# Mutational analysis of an antibody Fv designed against a YppF family protein

The surface covered by the binder was a largely helical patch, with an adjoining loop, on a YppF family protein from *Mesobacillus maritimus*. It presented aromatic and aliphatic side chains among polar and charged ones.

Target sequence: MTVQELTCMFTQVRKHTPEHVNELLDFAKRAYVQNEISFNDYRSLMRELELQGAVTPEDLKQLSQDVFF

Starting antibody Fv: VH: QVQLVQSGAEVKKPGASVKVSCKASGYTFTDYFFVWVRQAPGQGLEWMGDLMDDPRNIFYSENFKGRVTMTRDTSTSTVYMELSSLRSEDTAVYYCAREEEDNPALHHWGQGTLVTVSS VL: DIQMTQSPSSLSASVGDRVTITCQASQDISSELSWYQQKPGKAPKLLIYYANKLADGVPSRFSGSGSGQDYTLTISSLQPEDFATYYCLQSYRIPLTFGQGTKLEIK

Co-folded model of the target and the binder:
Amino acid sequence: MTVQELTCMFTQVRKHTPEHVNELLDFAKRAYVQNEISFNDYRSLMRELELQGAVTPEDLKQLSQDVFF
Amino acid sequence: QVQLVQSGAEVKKPGASVKVSCKASGYTFTDYFFVWVRQAPGQGLEWMGDLMDDPRNIFYSENFKGRVTMTRDTSTSTVYMELSSLRSEDTAVYYCAREEEDNPALHHWGQGTLVTVSS
Amino acid sequence: DIQMTQSPSSLSASVGDRVTITCQASQDISSELSWYQQKPGKAPKLLIYYANKLADGVPSRFSGSGSGQDYTLTISSLQPEDFATYYCLQSYRIPLTFGQGTKLEIK
Repeated sequence: MTVQELTCMFTQVRKHTPEHVNELLDFAKRAYVQNEISFNDYRSLMRELELQGAVTPEDLKQLSQDVFF
Repeated sequence: QVQLVQSGAEVKKPGASVKVSCKASGYTFTDYFFVWVRQAPGQGLEWMGDLMDDPRNIFYSENFKGRVTMTRDTSTSTVYMELSSLRSEDTAVYYCAREEEDNPALHHWGQGTLVTVSS
Repeated sequence: DIQMTQSPSSLSASVGDRVTITCQASQDISSELSWYQQKPGKAPKLLIYYANKLADGVPSRFSGSGSGQDYTLTISSLQPEDFATYYCLQSYRIPLTFGQGTKLEIK
């Protein structure tokens, strides 16, 4: 699973794009706890979010737009 | 290529601690999960834990949670596993392993470190 | 905790034989399963990930299959270098758990 896919899931569930990376981190943790994603998926997402470093609200908005368009 | 080189064999007495190192080379060290796995003589493989830079991404097996600490040093590209209050049943080979970029399977393994706990 | 049960625990076979090893999870693990080969005195080596994907540098005689709770490793034509112990690993949920291992011996 990619951060783009996670952002798409977030936007579909919450009805808005994520405004901060912490929202994606919290969403991924909830998804793992709720059995919506595997631990492998969780590790991949955490690694991708860390590789991107601090993700700004603008970056999150762009990621959401790329997935839908 | 990715190489994981572990510290040498250790002999310890019961009640002591051991700290095994795993030095990574051949790539940018950061942004990967490292996994510690052990194998007692003649036995199978046992997951001990996973770690990444963020402290929220350190996961310990409950069999070891009270006795195991996993850390990393980015300046030396080294991960560590420390096991305290050693018992004879902790005699095992300890492996570090690393996931790959496109999937979290254990693609890269250290050579293993034998820890012998005896009186 | 997810238990992984391998069958058989050991097996003897001849060079050229087709060999199958199974791994059963105590719950659905959604193909989050990998297979490892270990030779005496050596670290494990990844063979298969995501149940059926061959790792780089692994001979094509190795293949994986299965879904849900039931997974299989197949060696289509056994070679002398394939005598080893084989482990499955689930990474669907922590704690990560290995199967108990299958020792493959020469007949």

Binder residues carry the prefix H: (heavy chain) or L: (light chain), and target residues carry none. Numbering is sequential along each chain and follows no antibody scheme. All structures and changes in binding were predicted by computation, and none was measured. Each design was compared with its parent, the best design up to that point.

## 1. H:E99F/L:S91I/L:R93S

In the starting design, H:Glu99 of CDR-H3 formed a salt bridge with Arg47. In CDR-L3, L:Ser91 lay against Asn40, their backbones hydrogen-bonded, while L:Arg93 bonded to Asn35 and the backbone of Tyr32. Replacing all three greatly reduced predicted binding. No reliable complex was obtained, and although the loss of polar contacts was a plausible cause, no single mutation could be blamed.

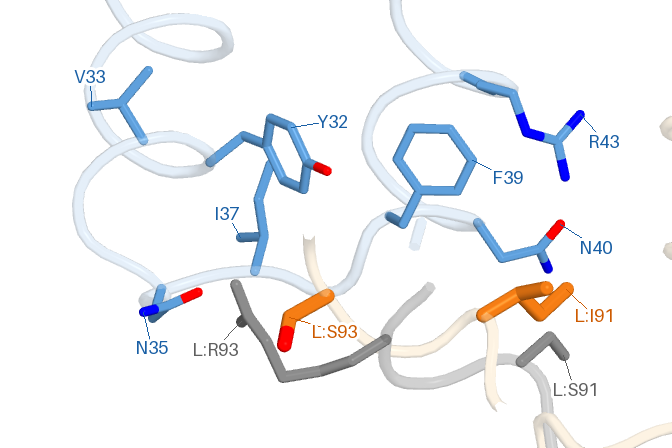
L:R93S and L:S91I (old side chains gray, new ones orange) are shown near target residues Tyr32, Asn35 and Asn40 (blue). Each close-up shows one of several predicted models, with close polar atoms joined by dashes; the text follows the consensus of the predictions, so the two can differ.

## 2. H:D31E/H:E99D/L:R93T

H:Asp31 of CDR-H1, which touched Leu51, was lengthened, and H:Glu99, the partner of Arg47, was shortened. Threonine replaced L:Arg93 beside Tyr32 and Asn35. Predicted affinity was lower. The binding mode was uncertain, but threonine probably lacked the reach to replace arginine's hydrogen bonds. Its effect could not be separated from those of the two acidic exchanges.

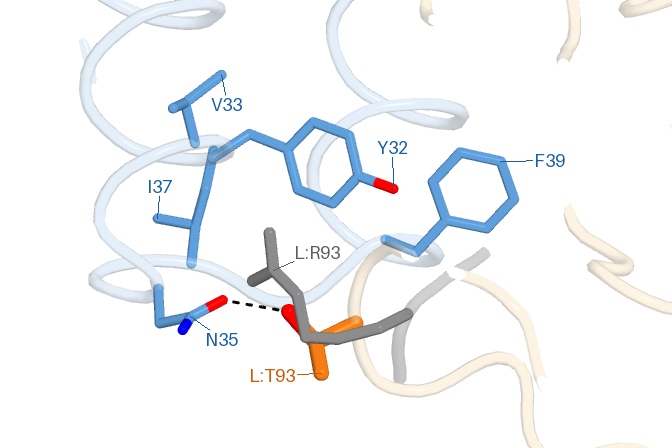
L:R93T is shown with Tyr32, Asn35 and Ile37.

## 3. H:F59L

H:Phe59 of CDR-H2 rested against the rings of Phe39 and Tyr42. With leucine in its place, predicted binding was reduced. The new contacts could not be assigned with confidence. Because leucine is also hydrophobic, the result suggested that the size and flat face of the ring mattered.

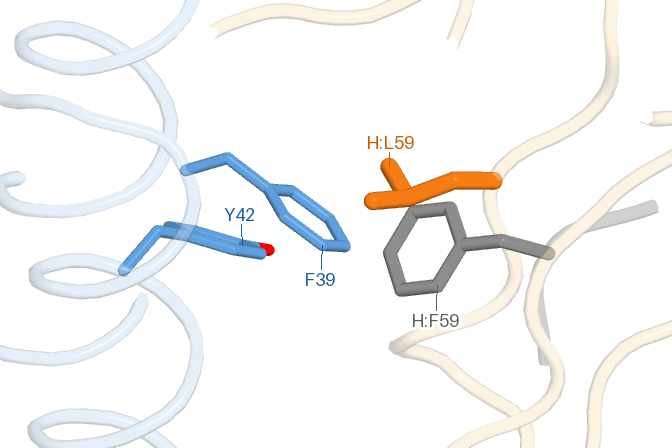
H:F59L is shown beside Phe39 and Tyr42.

## 4. L:R93E

This mutation reversed the charge of L:Arg93, which lay along Tyr32 and hydrogen-bonded to its backbone and to Asn35. The design had lower predicted affinity than the parent and yielded no dependable structure. Arginine can donate hydrogen bonds to carbonyl oxygens whereas a carboxylate cannot, so this site probably favored a long donor.

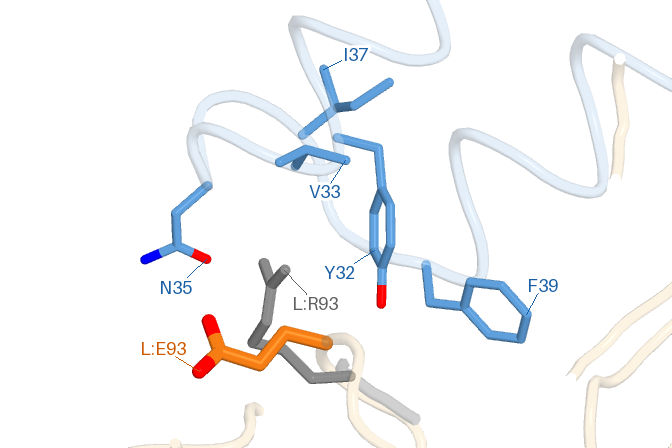
L:R93E is drawn with Tyr32, Asn35 and Ile37.

## 5. H:E101Y

Tyrosine replaced H:Glu101 of CDR-H3, whose backbone formed a hydrogen bond with Arg47. Predicted binding was essentially unchanged, and the parent was retained. The bond survived, as expected of a main-chain contact, and the tyrosine also reached Leu51. That extra packing brought no evident net benefit.

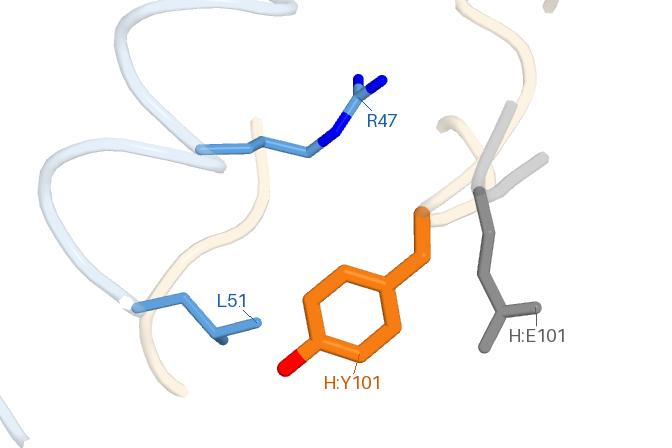
H:E101Y is shown with Arg47 and Leu51.

## 6. H:N57R/H:E99D/L:Y92D

H:Asn57 of CDR-H2 hydrogen-bonded to Tyr42 and touched Met46, while H:Glu99 paired with Arg47. L:Tyr92 lay against Ser38 and shared a backbone hydrogen bond with Phe39. Together the three mutations improved predicted binding, and this design became the parent.

H:Arg57 gave up the bond to Tyr42, stayed against Met46 and formed a salt bridge with Glu50. H:Asp99 preserved the pairing with Arg47, and L:Asp92 kept only the backbone bond. Elsewhere, the backbone of H:Glu100 engaged Arg47, H:Phe59 reached Met46, L:Arg93 packed against Asn35, and H:Arg56 no longer lay near the similarly charged Lys29. Better charge complementarity was a likely explanation, although this comparison could not apportion the credit.

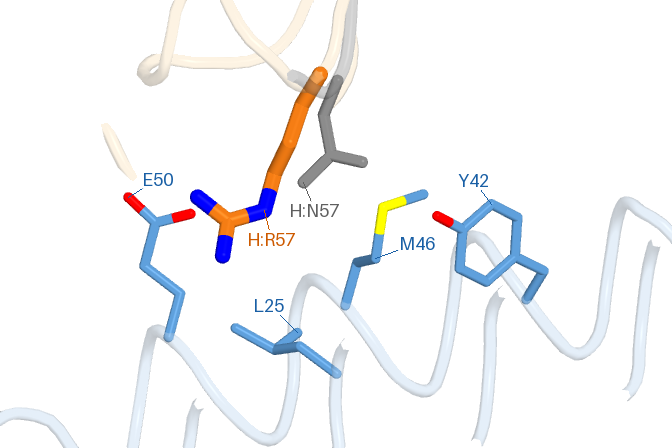
H:N57R is shown among Leu25, Tyr42, Met46 and Glu50.

## 7. L:I94R

L:Ile94 of CDR-L3 contacted Phe39, and its backbone hydrogen-bonded to Tyr32. Arginine at this position gave much lower predicted affinity. The complex could not be modelled reliably, but a long, charged side chain was presumably a poor substitute for a compact hydrophobic one beside Phe39.

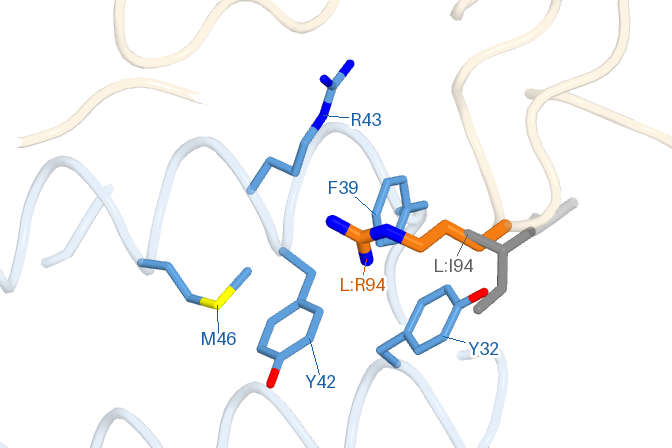
L:I94R is superimposed on the parent's pose, with Tyr32, Phe39, Tyr42 and Arg43.

## 8. H:D99E

H:Asp99, salt-bridged to Arg47, was returned to glutamate. Predicted binding was reduced. Glutamate still made the salt bridge, but the bond from the H:Glu100 backbone to Arg47 disappeared. The reversion isolated a benefit of aspartate in this parent, possibly because the shorter side chain drew Arg47 closer to the CDR-H3 backbone.

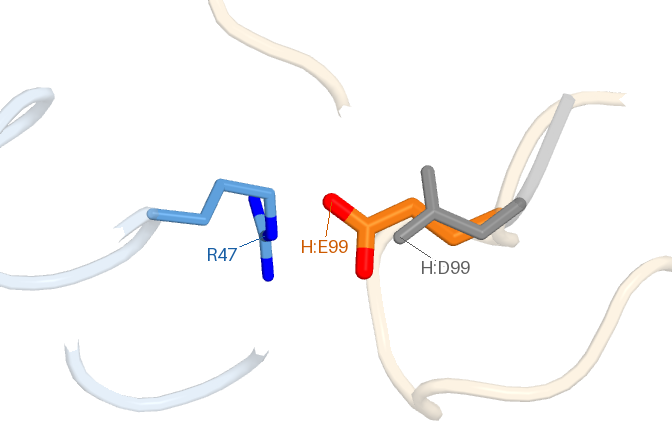
H:D99E is shown with Arg47.

## 9. H:F59S

Serine replaced H:Phe59, which in this parent touched Phe39, Tyr42 and Met46. The result was a lower predicted affinity. The binder shifted, bringing the serine against Tyr32. H:Asp50 gained a hydrogen bond to Tyr32 but lost its salt bridge with Arg43, and H:Met52 left Arg47 and Glu50. As with leucine, the inference was that the phenyl ring helped seat CDR-H2 on the aromatic patch.

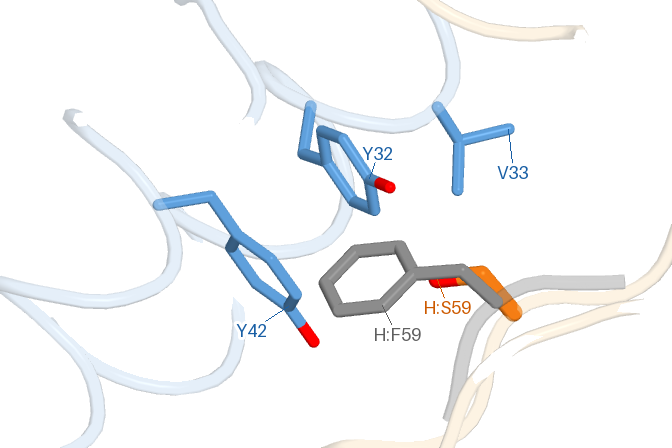
H:F59S is shown with Tyr32, Val33 and Tyr42, the parent superimposed on the new pose.

## 10. L:I94E

L:Ile94, with its side chain on Phe39 and its backbone bonded to Tyr32, was changed to glutamate. This reduced predicted binding. Glutamate kept both contacts and added a hydrogen bond to Tyr32, but the binder moved, separating H:Phe59 from Phe39 and breaking the salt bridge between H:Asp50 and Arg43. Since both charges had been unfavorable, the position appeared to prefer a nonpolar residue.

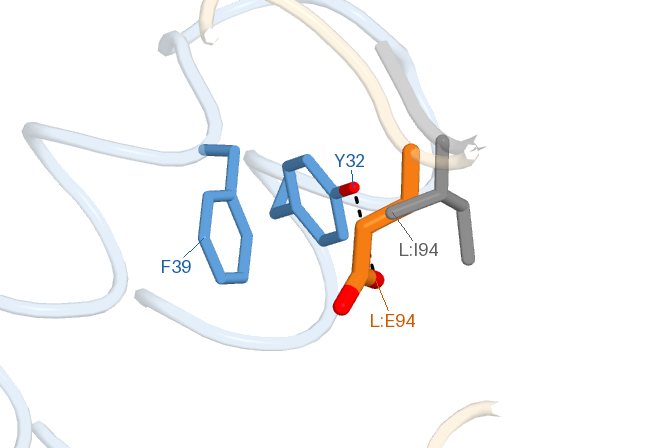
L:I94E is shown with Tyr32 and Phe39, the parent overlaid on the new pose.

## 11. H:F59Y/L:R93P/L:L96A

H:Phe59 contacted Phe39, Tyr42 and Met46, L:Arg93 engaged Tyr32 and Asn35, and L:Leu96 lay against Phe39. Predicted affinity was far lower once all three were mutated, and no trustworthy pose emerged. Proline removes hydrogen-bond donors and constrains the backbone, alanine offers little packing surface, and tyrosine adds a hydroxyl that needs room. Any of these could have contributed.

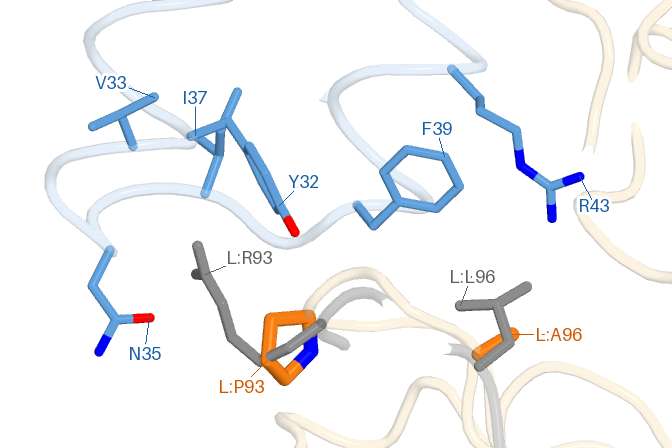
L:R93P and L:L96A are overlaid on the parent's pose near Tyr32, Asn35, Phe39 and Arg43.

## 12. H:F33W

H:Phe33 of CDR-H1, which lay against Arg43 and Met46, was enlarged to tryptophan. Predicted binding improved, and the mutation was carried forward. Tryptophan retained both contacts and hydrogen-bonded to the backbone of Arg43, although H:Phe59 lost contact with Met46. The gain probably came from the indole NH, a donor that phenylalanine lacks.

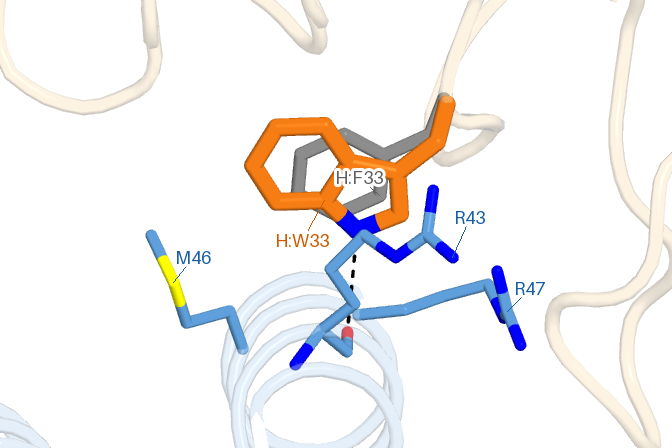
H:F33W is shown with Arg43, Met46 and Arg47.

## 13. H:W33Y/H:D99E/L:E32Y

H:Trp33 engaged Arg43 and Met46, and H:Asp99 paired with Arg47. L:Glu32 of CDR-L1 hydrogen-bonded to Ser38 and Asn40, while lying near the negative charge of Asp41. The combined mutations sharply reduced predicted binding and left the pose uncertain. H:D99E had already been unfavorable alone, and the tyrosines may have disrupted further hydrogen bonds, but their individual effects were unknown.

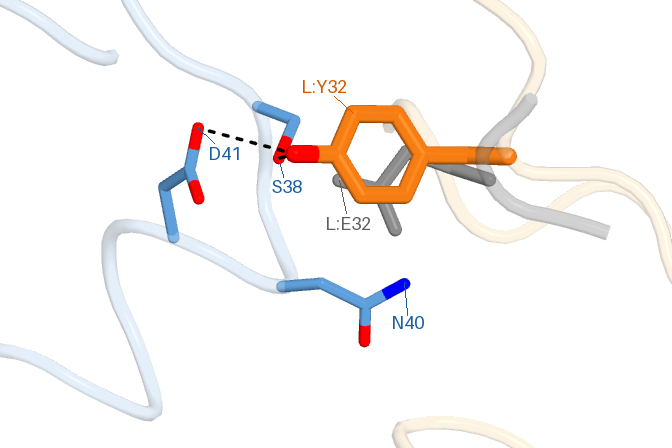
L:E32Y is drawn beside Ser38, Asn40 and Asp41.

## 14. H:D31L

Leucine replaced H:Asp31, which touched Leu51 and in this parent lay close to Glu50. Predicted affinity was higher, making this design the new parent. H:Leu31 packed against Arg47, Glu50 and Leu51, and H:Phe59 regained Met46. H:Asp50 left Phe39, and H:Arg57 lost its packing against Glu50 but kept the salt bridge. Leucine probably relieved repulsion between two acids while covering more nonpolar surface.

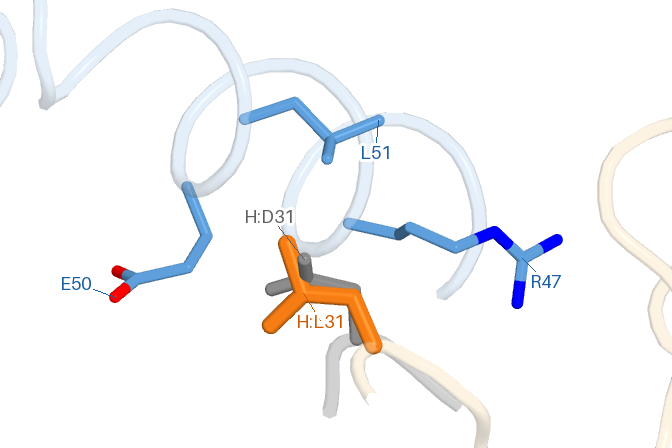
H:D31L is shown with Arg47, Glu50 and Leu51.

## 15. H:F29N/L:S91K/L:L96V

H:Phe29 of CDR-H1 made no consistent target contact, whereas L:Ser91 engaged Asn40 and L:Leu96 touched Phe39. Mutating them caused a large reduction in predicted binding. Without a reliable complex, the causes remained speculative: lysine may have crowded Asn40, valine may have fallen short of Phe39, and asparagine may have deprived CDR-H1 of internal support.

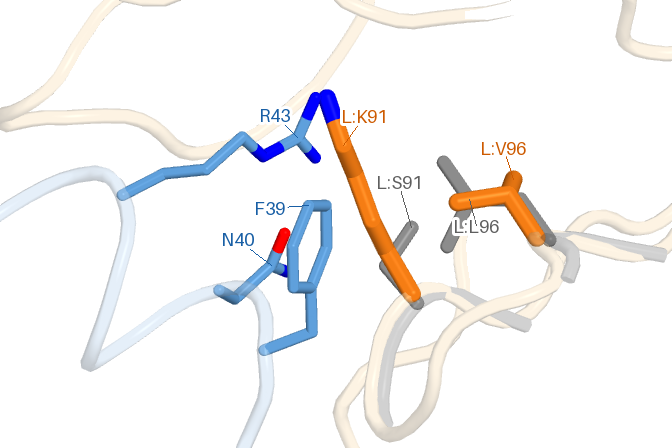
L:S91K and L:L96V are superimposed on the parent's pose, with Phe39, Asn40 and Arg43.

## 16. L:D92L

L:Asp92 met the target only through a backbone hydrogen bond with Phe39. When it was changed to leucine, predicted affinity was lower. Leucine kept the bond and touched Ser38, as the original tyrosine had. Elsewhere, H:Trp33 reached Tyr42 and H:Asp50 returned to Phe39, while H:Phe59 left Met46 and L:Arg93 no longer packed against Tyr32. These mixed changes did not clearly explain the result.

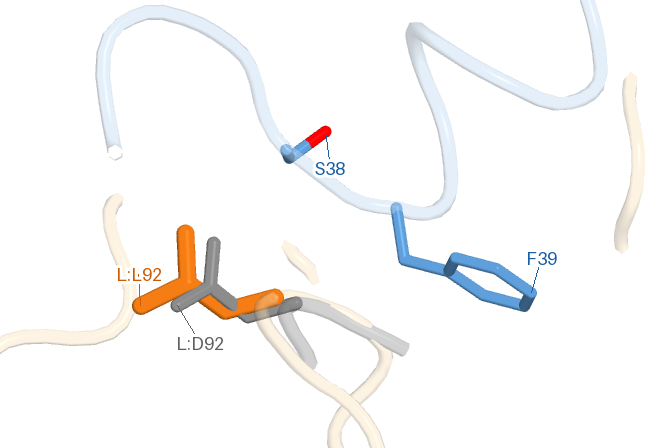
L:D92L is shown beside Ser38 and Phe39.

## The final design and the preferences of the target

Design 14 was the best overall. It carried H:D31L/H:F33W/H:N57R/H:E99D/L:Y92D, its interface was modelled with confidence, and its predicted binding was greatly improved over that of the starting Fv.

Final sequence: VH: QVQLVQSGAEVKKPGASVKVSCKASGYTFTLYWFVWVRQAPGQGLEWMGDLMDDPRRIFYSENFKGRVTMTRDTSTSTVYMELSSLRSEDTAVYYCARDEEDNPALHHWGQGTLVTVSS VL: DIQMTQSPSSLSASVGDRVTITCQASQDISSELSWYQQKPGKAPKLLIYYANKLADGVPSRFSGSGSGQDYTLTISSLQPEDFATYYCLQSDRIPLTFGQGTKLEIK

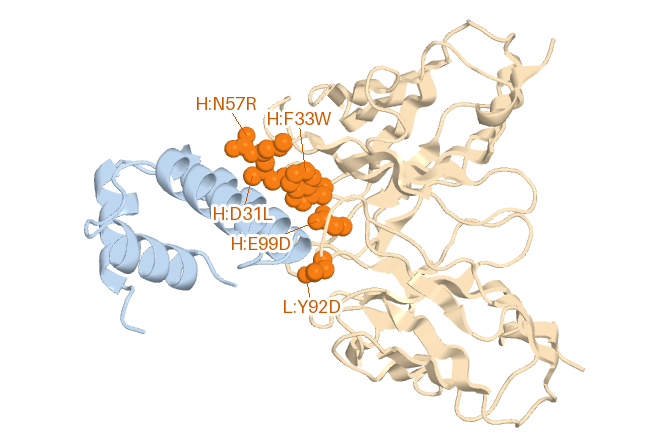
The final complex is shown with the target in pale blue, the binder in pale orange and the side chains that differ from the start as orange spheres.

Along the target helix, the predictions favored leucine at H:31 beside Glu50 and Leu51, tryptophan at H:33 to pack and hydrogen-bond at Arg43, and the shorter acid, aspartate, at H:99 opposite Arg47. H:Arg57 paired with Glu50 and H:Asp50 with Arg43, although neither was tested alone.

Around Phe39, they favored an aromatic ring at H:59 and a nonpolar side chain at L:94, with a long donor at L:93 reaching Tyr32 and Asn35. Aspartate was preferred to leucine at L:92. L:Glu32, L:Ser91 and L:Leu96 also lined the interface, but were changed only in combinations, all unfavorable. H:101 bonded through its backbone and tolerated tyrosine.

The changes to avoid, on these predictions, were a smaller side chain at H:59, either charge at L:94 and charge reversal at L:93. An added contact did not by itself improve predicted binding, and the favored designs all preserved both the packing around Phe39 and the salt bridges to Arg43 and Arg47.